The target is a GlxA family transcriptional regulator from Streptomyces, possibly a single domain of it: RDVARELVVFMARPGGQSQFSARLAPRTARHPVVRRVMDAVGADPAAPHSLESLAVAVGVSARHLSRLFRAETGTTTGQYVESVRLEAAQVLLESGDDPVDTVARASGFGSSETMRRVFQHALGIAPTAYRARFRTTTPHGLA

The starting design is an 87-residue minibinder: PASRFGRYSPEEAFRLLVLYYSFRFHLLRFYPGISDEEVDALFERAVETGDPERVLPPDWREAARRNGVDPEQASRELRALGRRLAQ

Folding the sequences together gives this model.
């Protein structure tokens, strides 16, 4: 069975190229170091992901990674890590009923207090209020 | 000449970048051999439709199971991602 072959056929649809691909994904995809950092953070948002640990993981100096990441993305690895953790927490709050402390650990904030402060700063609301407003786990979410 | 450079504010572009790598993570878990070009094309359709689950290959639930991923939890996560994309 050839999953890659099936994916290629499936993706051969007209309009497979897009303005998004030309403007966003190709810029970040063209730099393999930046892609490796973003993949590592996405695969395990809860890992420490310091500038130093990410630099070691991708085989460059911390100074080089810092300059490269800002040039390619417009942000720092620290701000990126926080944003990925925030997005992961938003998804978990919207898609399930795990306790807020469990969400904080799973998304990488470590504690509900830390997650609450980030939610308040970034979104202007607490995690519990976010869940109440944006929960998507109703019985008919698939319909 | 007026530019289309304002089509995505810096903040919106950054948000889409985060959502892209969240989507990419799901695809890599379902299809470890998937190419960057394939991921990019699927994400484009997910942005266009607001429905990242619907744009996946038909066998994605089976692919997820083969790789130790709970497809029902993944489905819920993909639907939440879709609502974020639809903004």
């Amino acid at each position: 069975r050839d999953v890659a072959r099936e994916l290629v056929v499936f993706m051969a649809r007209p309009g497979g190229q897009s303005q998004f691909s030309a403007r966003l994904a190709p810029r970040t995809a063209r730099h393999p170091v930046v892609r490796r950092v973003m993949d590592a953070v996405g695969a395990d948002p809860a890992a420490p992901h310091s500038l130093e640990s990410l630099a070691v993981a991708v085989g460059v100096s911390a100074r080089h990674l810092s300059r490269l990441f800002r040039a390619e993305t417009g942000t720092t690895t620290g701000q990126y890590v926080e944003s990925v953790r925030l997005e992961a927490a938003q998804v978990l709050l919207e898609s399930g009923d795990d306790p807020v402390d469990t969400v904080a650990r799973a998304s990488g904030f470590g504690s509900s207090e830390t997650m609450r402060r980030v939610f308040q700063h970034a979104l202007g609301i607490a995690p519990t209020a976010y869940r109440a407003r944006f929960r998507t786990t109703t019985p008919h979410g698939l319909a | 000449p007026a530019s289309r450079f304002g089509r995505y504010s810096p903040e919106e572009a950054f948000r889409l970048l985060v959502l892209y790598y969240s989507f990419r993570f799901h695809l890599l878990r379902f299809y470890p051999g998937i190419s960057d070009e394939e991921v990019d094309a699927l994400f484009e359709r997910a942005v266009e439709t607001g429905d990242p689950e619907r744009v996946l290959p038909p066998d994605w639930r089976e692919a997820a199971r083969r790789n130790g991923v709970d497809p029902e939890q993944a489905s819920r996560e993909l639907r939440a991602l879709g609502r974020r994309l639809a903004q």

The site is mostly helical. Helix 1 of the binder lies across target M38, D39, G42 and A43 and reaches Y80, S83, V84 and E87. Helix 4 of the binder meets target E87, Q90, V91, E94 and T136. All structures and effects described here come from computation, and none was measured in an experiment. Each step alters the binder and is compared with the parent sequence, the best design up to that point.

## Step 1: positions 2, 7 and 67

Changing A to I at position 2, R to G at position 7 and N to Q at position 67 is expected to enhance affinity. Binder R7 sits in a loop close to target R23, and glycine, which only grazes that residue, removes the positive charge. Less repulsion is a plausible cause, though the three substitutions are not separated and the binder also moves. Positions 2 and 67 make no lasting target contact before or after. All three are carried forward.

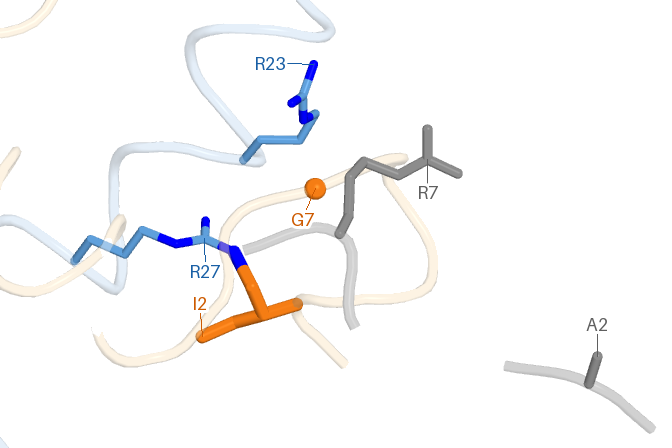
R to G at position 7 and A to I at position 2, with old side chains in gray, new ones in orange and target R23 and R27 in blue. These views use one predicted model apiece and draw its polar contacts as dashes; the text goes by what most predictions agree on, which may be fewer bonds.

## Step 2: positions 26 and 54

With H to F at position 26 and R to A at position 54, the design is predicted to bind better. Neither position engages the target in either form, so the effect is probably indirect. The binder settles differently, bringing its Y20 against target R27 and its Y21 and F25 against target D39. Both substitutions join the parent sequence.

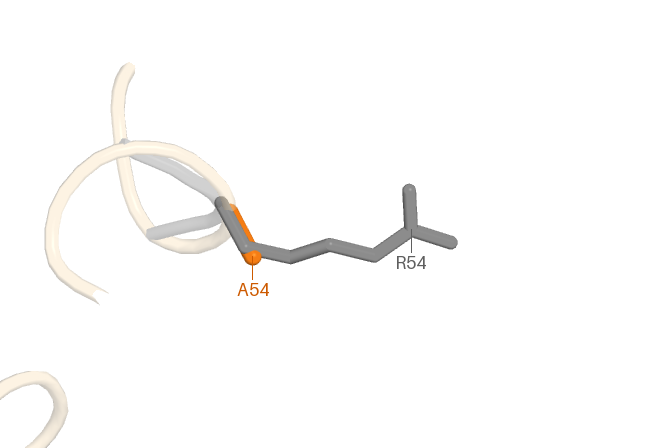
R to A at position 54, with the old binder laid onto the new pose and no target residue near enough to draw.

## Step 3: positions 25 and 76

F to M at position 25 with R to W at position 76 is expected to reduce affinity sharply. In helix 1, methionine covers the same target residues as the ring, D39, G42 and A43. In helix 4, tryptophan stays against target S95 and T137 and adds T136, but loses the arginine's hydrogen bond to the S95 backbone. Binder Q73 also loses its bond to S95, so weaker polar anchoring may contribute. The parent sequence stays.

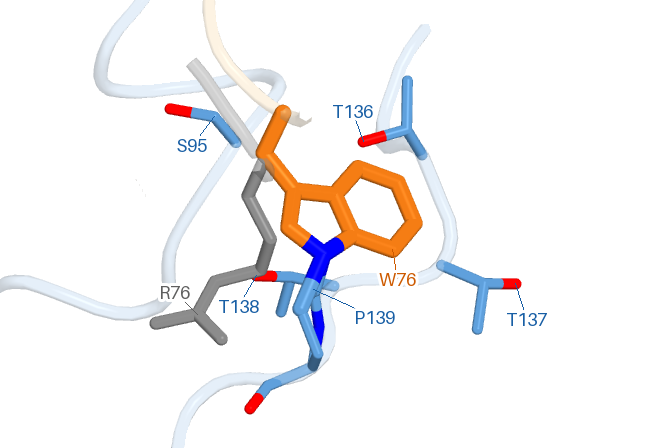
R to W at position 76, beside target S95 and T136 to P139.

## Step 4: positions 21 and 25

The variant with Y to V at position 21 and F to R at position 25 is predicted to bind far worse, and it cannot be placed reliably on the target. In the parent sequence, these two rings lie one helical turn apart and cover target M38, D39, G42 and A43. A short side chain and a charged one probably cannot reproduce that broad surface. Neither is kept.

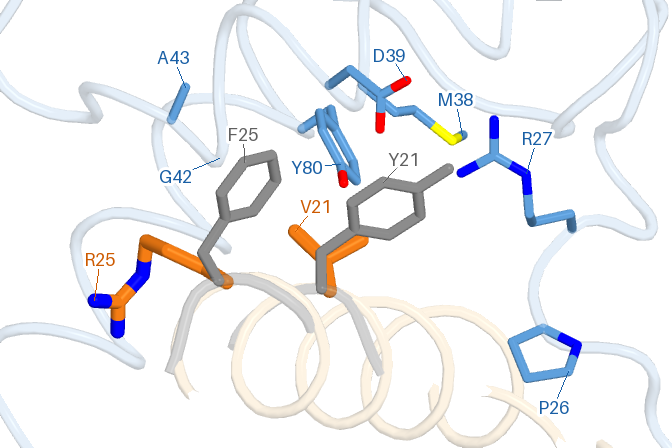
F to R at position 25 and Y to V at position 21, laid onto the parent's pose near target M38, D39, G42 and A43.

## Step 5: positions 8, 18 and 20

Y to F at position 8, V to T at position 18 and Y to S at position 20 are together expected to reduce affinity greatly, leaving the binding mode uncertain. Binder V18 nestles among target Y80, S83, V84 and E87, where threonine would bring a hydroxyl into a close-fitting spot. Serine gives up the ring that rests on target R27, while binder Y8 has no lasting contact to lose. The set is dropped without a single cause identified.

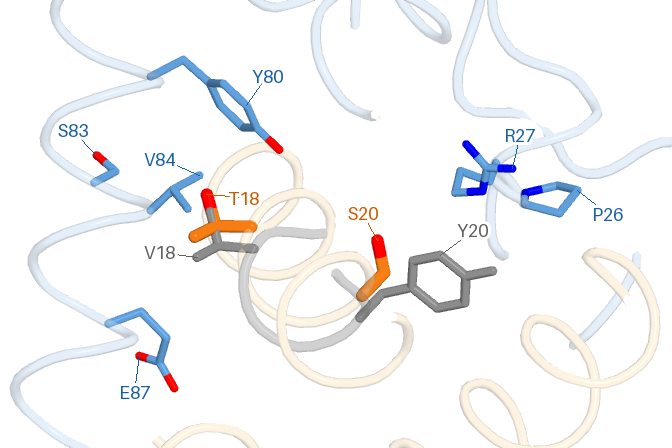
V to T at position 18 and Y to S at position 20, with target P26, R27, Y80, S83, V84 and E87.

## Step 6: positions 22 and 84

After S to T at position 22 and R to M at position 84, the design is predicted to bind much worse. Threonine gains a hydrogen bond to target E87, which the serine simply touches. Methionine still lies against target E87 and Q90, but cannot form the arginine's salt bridges to E87 and E94. Losing these charge pairs probably outweighs the new bond, and both substitutions are discarded.

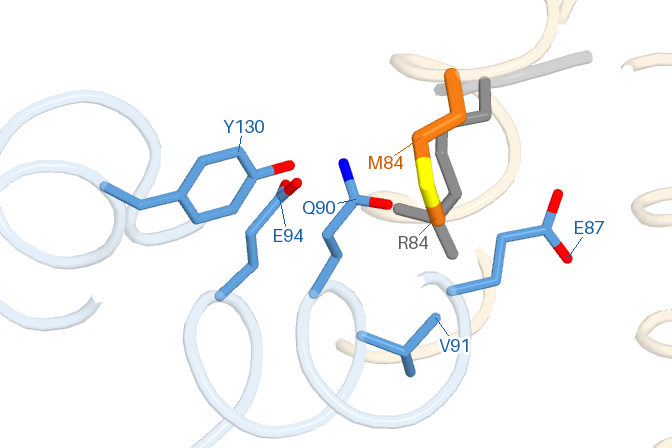
R to M at position 84, among target E87, Q90, V91, E94 and Y130.

## Step 7: positions 22 and 41

A large reduction in affinity is expected from S to R at position 22 with A to R at position 41. The arginine at position 22 forms no salt bridge with target E87 and lies against A88 instead. Binder Y21 and F25 lose target D39, and Y21 moves toward R35, suggesting that the longer side chain displaces helix 1. Position 41 stays out of the interface. The parent sequence is unchanged.

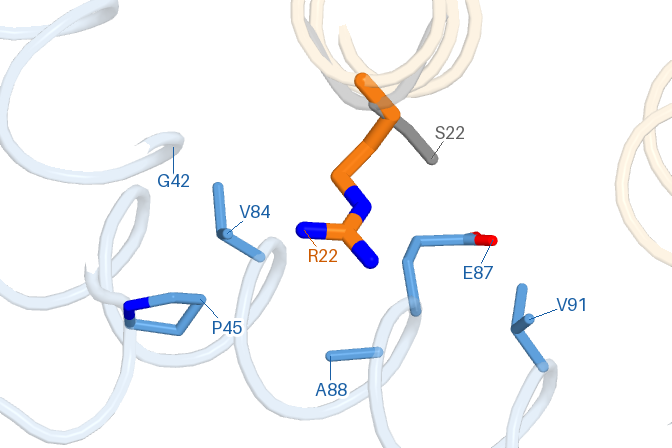
S to R at position 22, with target G42, P45, V84, E87, A88 and V91.

## Step 8: positions 13 and 25

The pair A to S at position 13 and F to Y at position 25 is predicted to bind worse. Tyrosine keeps the contacts with target D39, G42 and A43 and adds hydrogen bonds to D39, including its backbone. However, binder Y20 leaves target R27, and binder R83 loses its bond to target Y130. Accommodating the hydroxyl may cost more than it returns, although position 13, which makes no target contact, could also matter. Neither is retained.

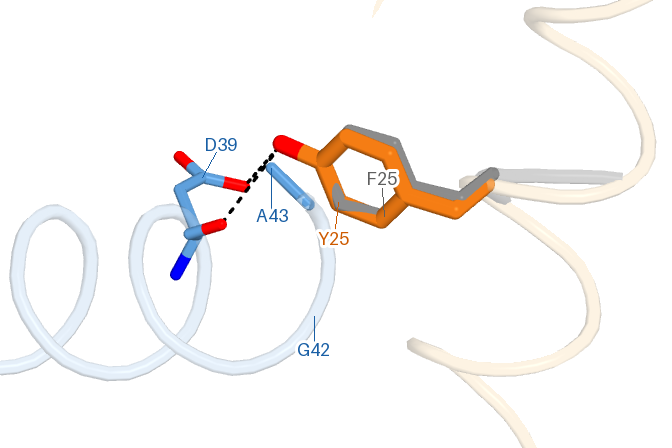
F to Y at position 25 beside target D39, G42 and A43, with the old binder laid onto the new pose.

## Step 9: positions 20, 25 and 84

Combining Y to F at position 20, F to L at position 25 and R to E at position 84 is expected to reduce affinity severely, and no dependable complex emerges. Glutamate would face target E87 and E94, turning two salt bridges into repulsion. The other substitutions remove a hydroxyl near target R27 and the ring over G42 and A43. The charge reversal is a likely contributor, but is not tested alone. All three are dropped.

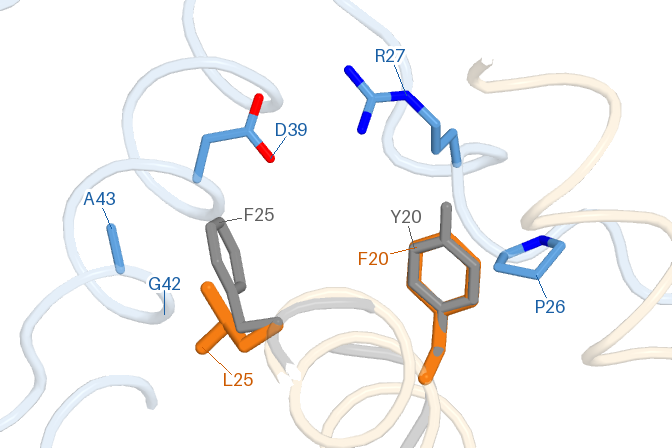
F to L at position 25 and Y to F at position 20, laid onto the parent's pose near target P26, R27, D39, G42 and A43.

## Step 10: positions 77 and 83

With E to D at position 77 and R to E at position 83, the binder is predicted to bind far worse and has no well-defined placement. Binder E77 lies along target V91 and S95, which the shorter aspartate may reach less well. Binder R83 pairs with target E94, hydrogen-bonds to Y130 and touches F134, so glutamate would put acid beside acid. The parent sequence stands.

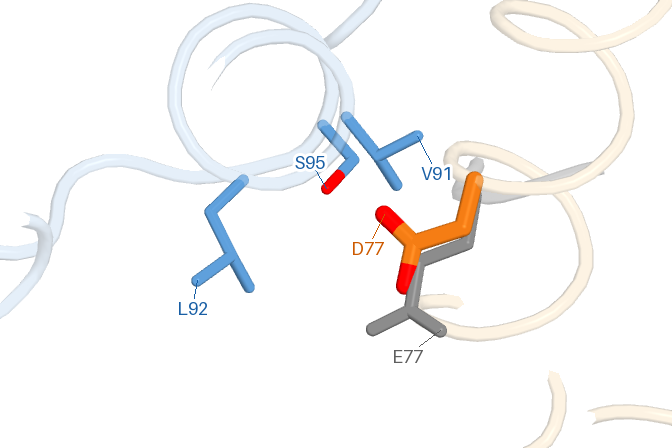
E to D at position 77, laid onto the parent's pose near target V91, L92 and S95.

## Step 11: positions 24 and 47

R to K at position 24 with V to I at position 47 is expected to enhance affinity. Binder R24 forms a salt bridge with target D39 but also lies close to the positive target R27. Lysine keeps the bridge without that close approach, which may explain the gain even though binder R83 loses its bond to target Y130. Position 47 does not contact the target, but an indirect contribution is possible. Both enter the parent sequence.

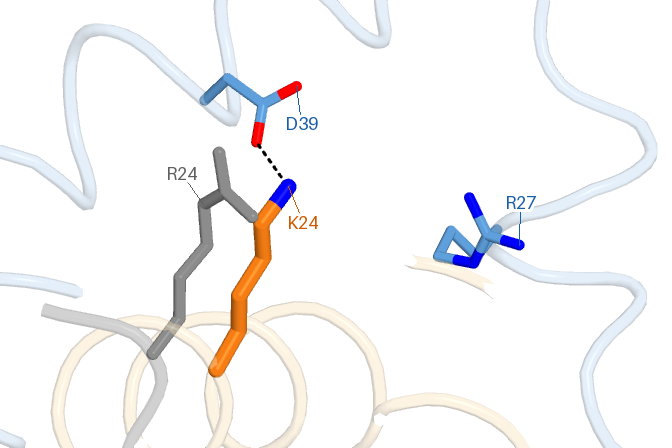
R to K at position 24, with target R27 and D39.

## Step 12: positions 18 and 48

The design carrying V to Y at position 18 and E to R at position 48 is predicted to bind much worse, with no reliable arrangement on the target. Tyrosine is probably too large for the valine's place among target Y80, S83, V84 and E87. Binder E48 has no lasting target contact. Together with step 5, this suggests that position 18 needs a small nonpolar side chain. Both substitutions are set aside.

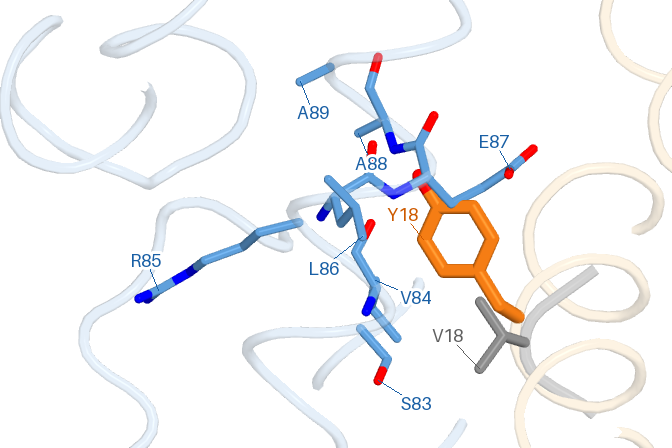
V to Y at position 18, laid onto the parent's pose beside target S83 to A89.

## Step 13: positions 1 and 19

Affinity is expected to be greatly reduced by P to H at position 1 with L to N at position 19. The proline only brushes target A71 and E72, and histidine makes no lasting contact. Asparagine replaces leucine's packing against target E87 with a hydrogen bond. That bond may not repay the lost nonpolar surface, and asparagine is also less favorable in a helix. Neither is carried forward.

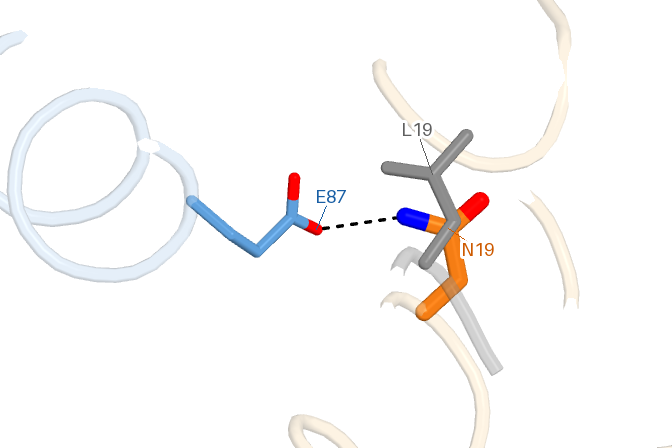
L to N at position 19, next to target E87.

## Step 14: positions 14 and 44

F to Y at position 14 and E to R at position 44 give a design predicted to bind far worse, whose position on the target is unresolved. Binder F14 fits against target T75, Y80 and S83, where there may be no room for a hydroxyl. Binder E44, in helix 2, rests against target F20, and arginine changes both its length and its charge. Either could be responsible, and both are dropped.

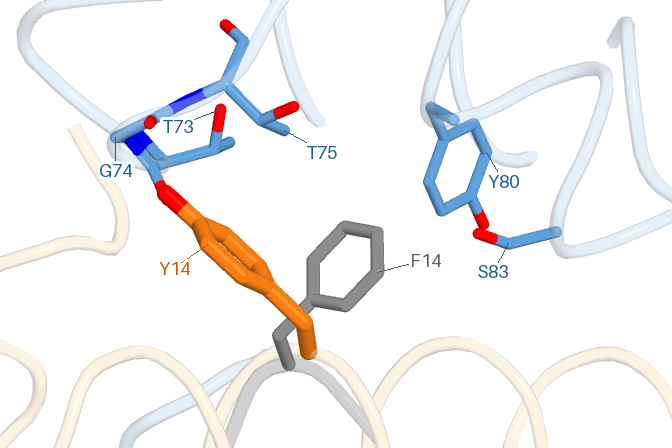
F to Y at position 14, laid onto the parent's pose near target T73, G74, T75, Y80 and S83.

## Step 15: positions 5 and 76

Substituting F to M at position 5 and R to Y at position 76 is expected to reduce affinity. Methionine loses the loop's contact with target A22. Tyrosine remains against target S95 and T137 and gains a backbone hydrogen bond with T136, but, like tryptophan in step 3, it lacks the bond to the S95 backbone. Binder R84 also loses a bond to target Y130. These losses may add up, and the parent sequence stays.

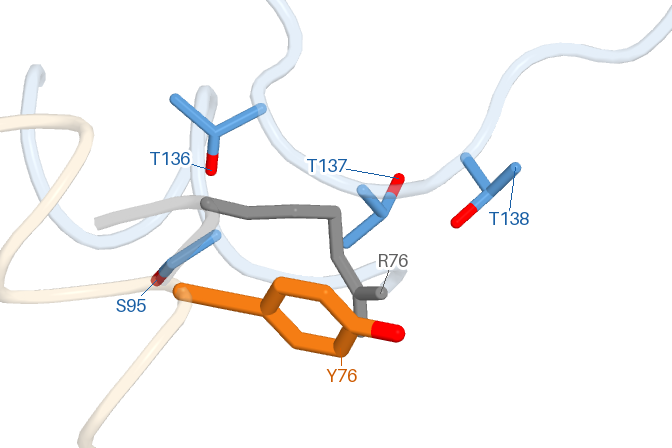
R to Y at position 76, beside target S95, T136, T137 and T138.

## Step 16: positions 36 and 76

With D to Q at position 36 and R to K at position 76, the design is predicted to bind much worse and cannot be positioned with confidence. Binder D36 only skims target R27, though glutamine removes a negative charge near it. Lysine keeps the charge at position 76, but may lack the reach and hydrogen-bonding geometry that arginine offers the target S95 backbone. Neither substitution is adopted.

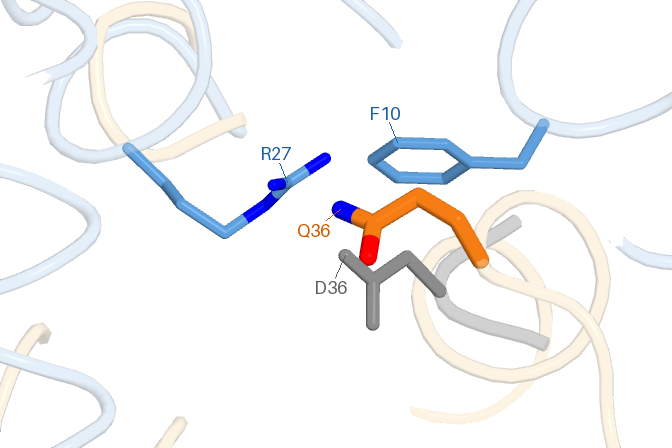
D to Q at position 36, laid onto the parent's pose near target F10 and R27.

## Step 17: positions 13, 21 and 83

A to W at position 13, Y to V at position 21 and R to S at position 83 are expected to reduce affinity steeply, and yield no trustworthy binding mode. Valine removes the ring over target M38 and D39, while serine is too short and uncharged to replace the arginine against target E94 and F134. Tryptophan adds bulk where alanine makes no target contact. With both main helices altered, the loss cannot be apportioned. All three are discarded.

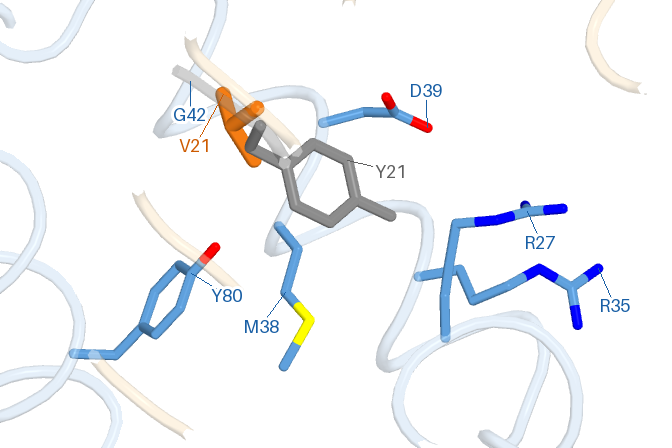
Y to V at position 21, laid onto the parent's pose near target R35, M38, D39 and G42.

## Step 18: positions 8 and 37

Y to D at position 8 with E to D at position 37 is expected to leave affinity about the same. Binder Y8 now rests against target R23, and aspartate gives up that contact without forming a salt bridge. Position 37 stays clear of the target. The loop contact therefore seems to matter little, and the parent sequence is retained.

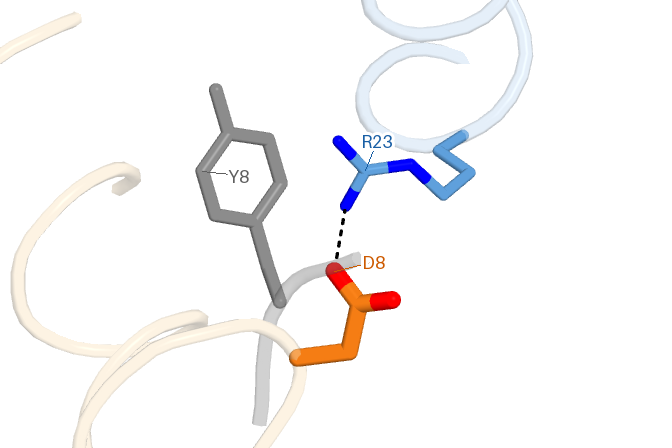
Y to D at position 8, near target R23.

## Step 19: positions 25 and 69

The variant with F to R at position 25 and V to I at position 69 is predicted to bind worse. Arginine hydrogen-bonds to the backbone of target G42 and reaches P45, but gives up the ring's packing over D39, G42 and A43. Binder R83 also loses target F134, while position 69 makes no contact. The drop is milder than in step 4, hinting that Y to V at position 21 contributed there. Neither substitution is kept.

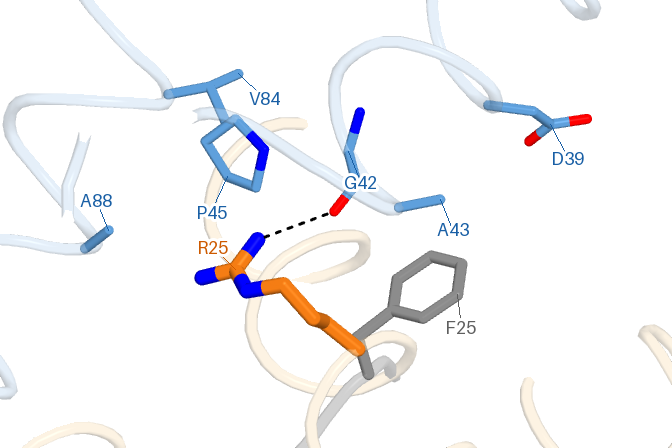
F to R at position 25, with target D39, G42, A43, P45, V84 and A88.

## The resulting design

The best design overall combines the substitutions from steps 1, 2 and 11. It is predicted to bind far better than the starting design, with a confidently modelled interface: PISRFGGYSPEEAFRLLVLYYSFKFFLLRFYPGISDEEVDALFERAIETGDPEAVLPPDWREAARRQGVDPEQASRELRALGRRLAQ

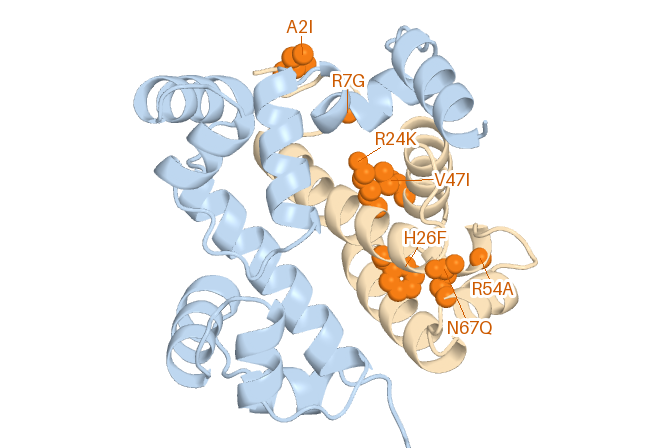
The whole final complex, with the target in pale blue, the binder in pale orange and side chains that differ from the start as orange spheres.

## What the predictions favor

Because substitutions always came in groups, these preferences are inferences. On binder helix 1, the predictions favor aromatic and nonpolar packing: F14 against target T75, Y80 and S83, a compact V18 beside Y80 and V84, and Y21 and F25 over M38, D39, G42 and A43. Every variant that replaces F25 is predicted to bind worse. Beside target E87, leucine is favored at position 19 and a small serine at position 22.

On binder helix 4, the predictions favor long, charged side chains. Binder R83 and R84 meet the acidic patch formed by target E87 and E94, R76 hydrogen-bonds to the backbone of target S95, and E77 lies along target V91 and S95.

Near target R23 and R27, they favor keeping positive charges apart, with glycine at position 7 and a lysine at position 24 that still pairs with target D39. The changes to avoid are acids facing target E87 and E94, extra bulk at positions 18 and 22, and trading close packing for a new hydrogen bond.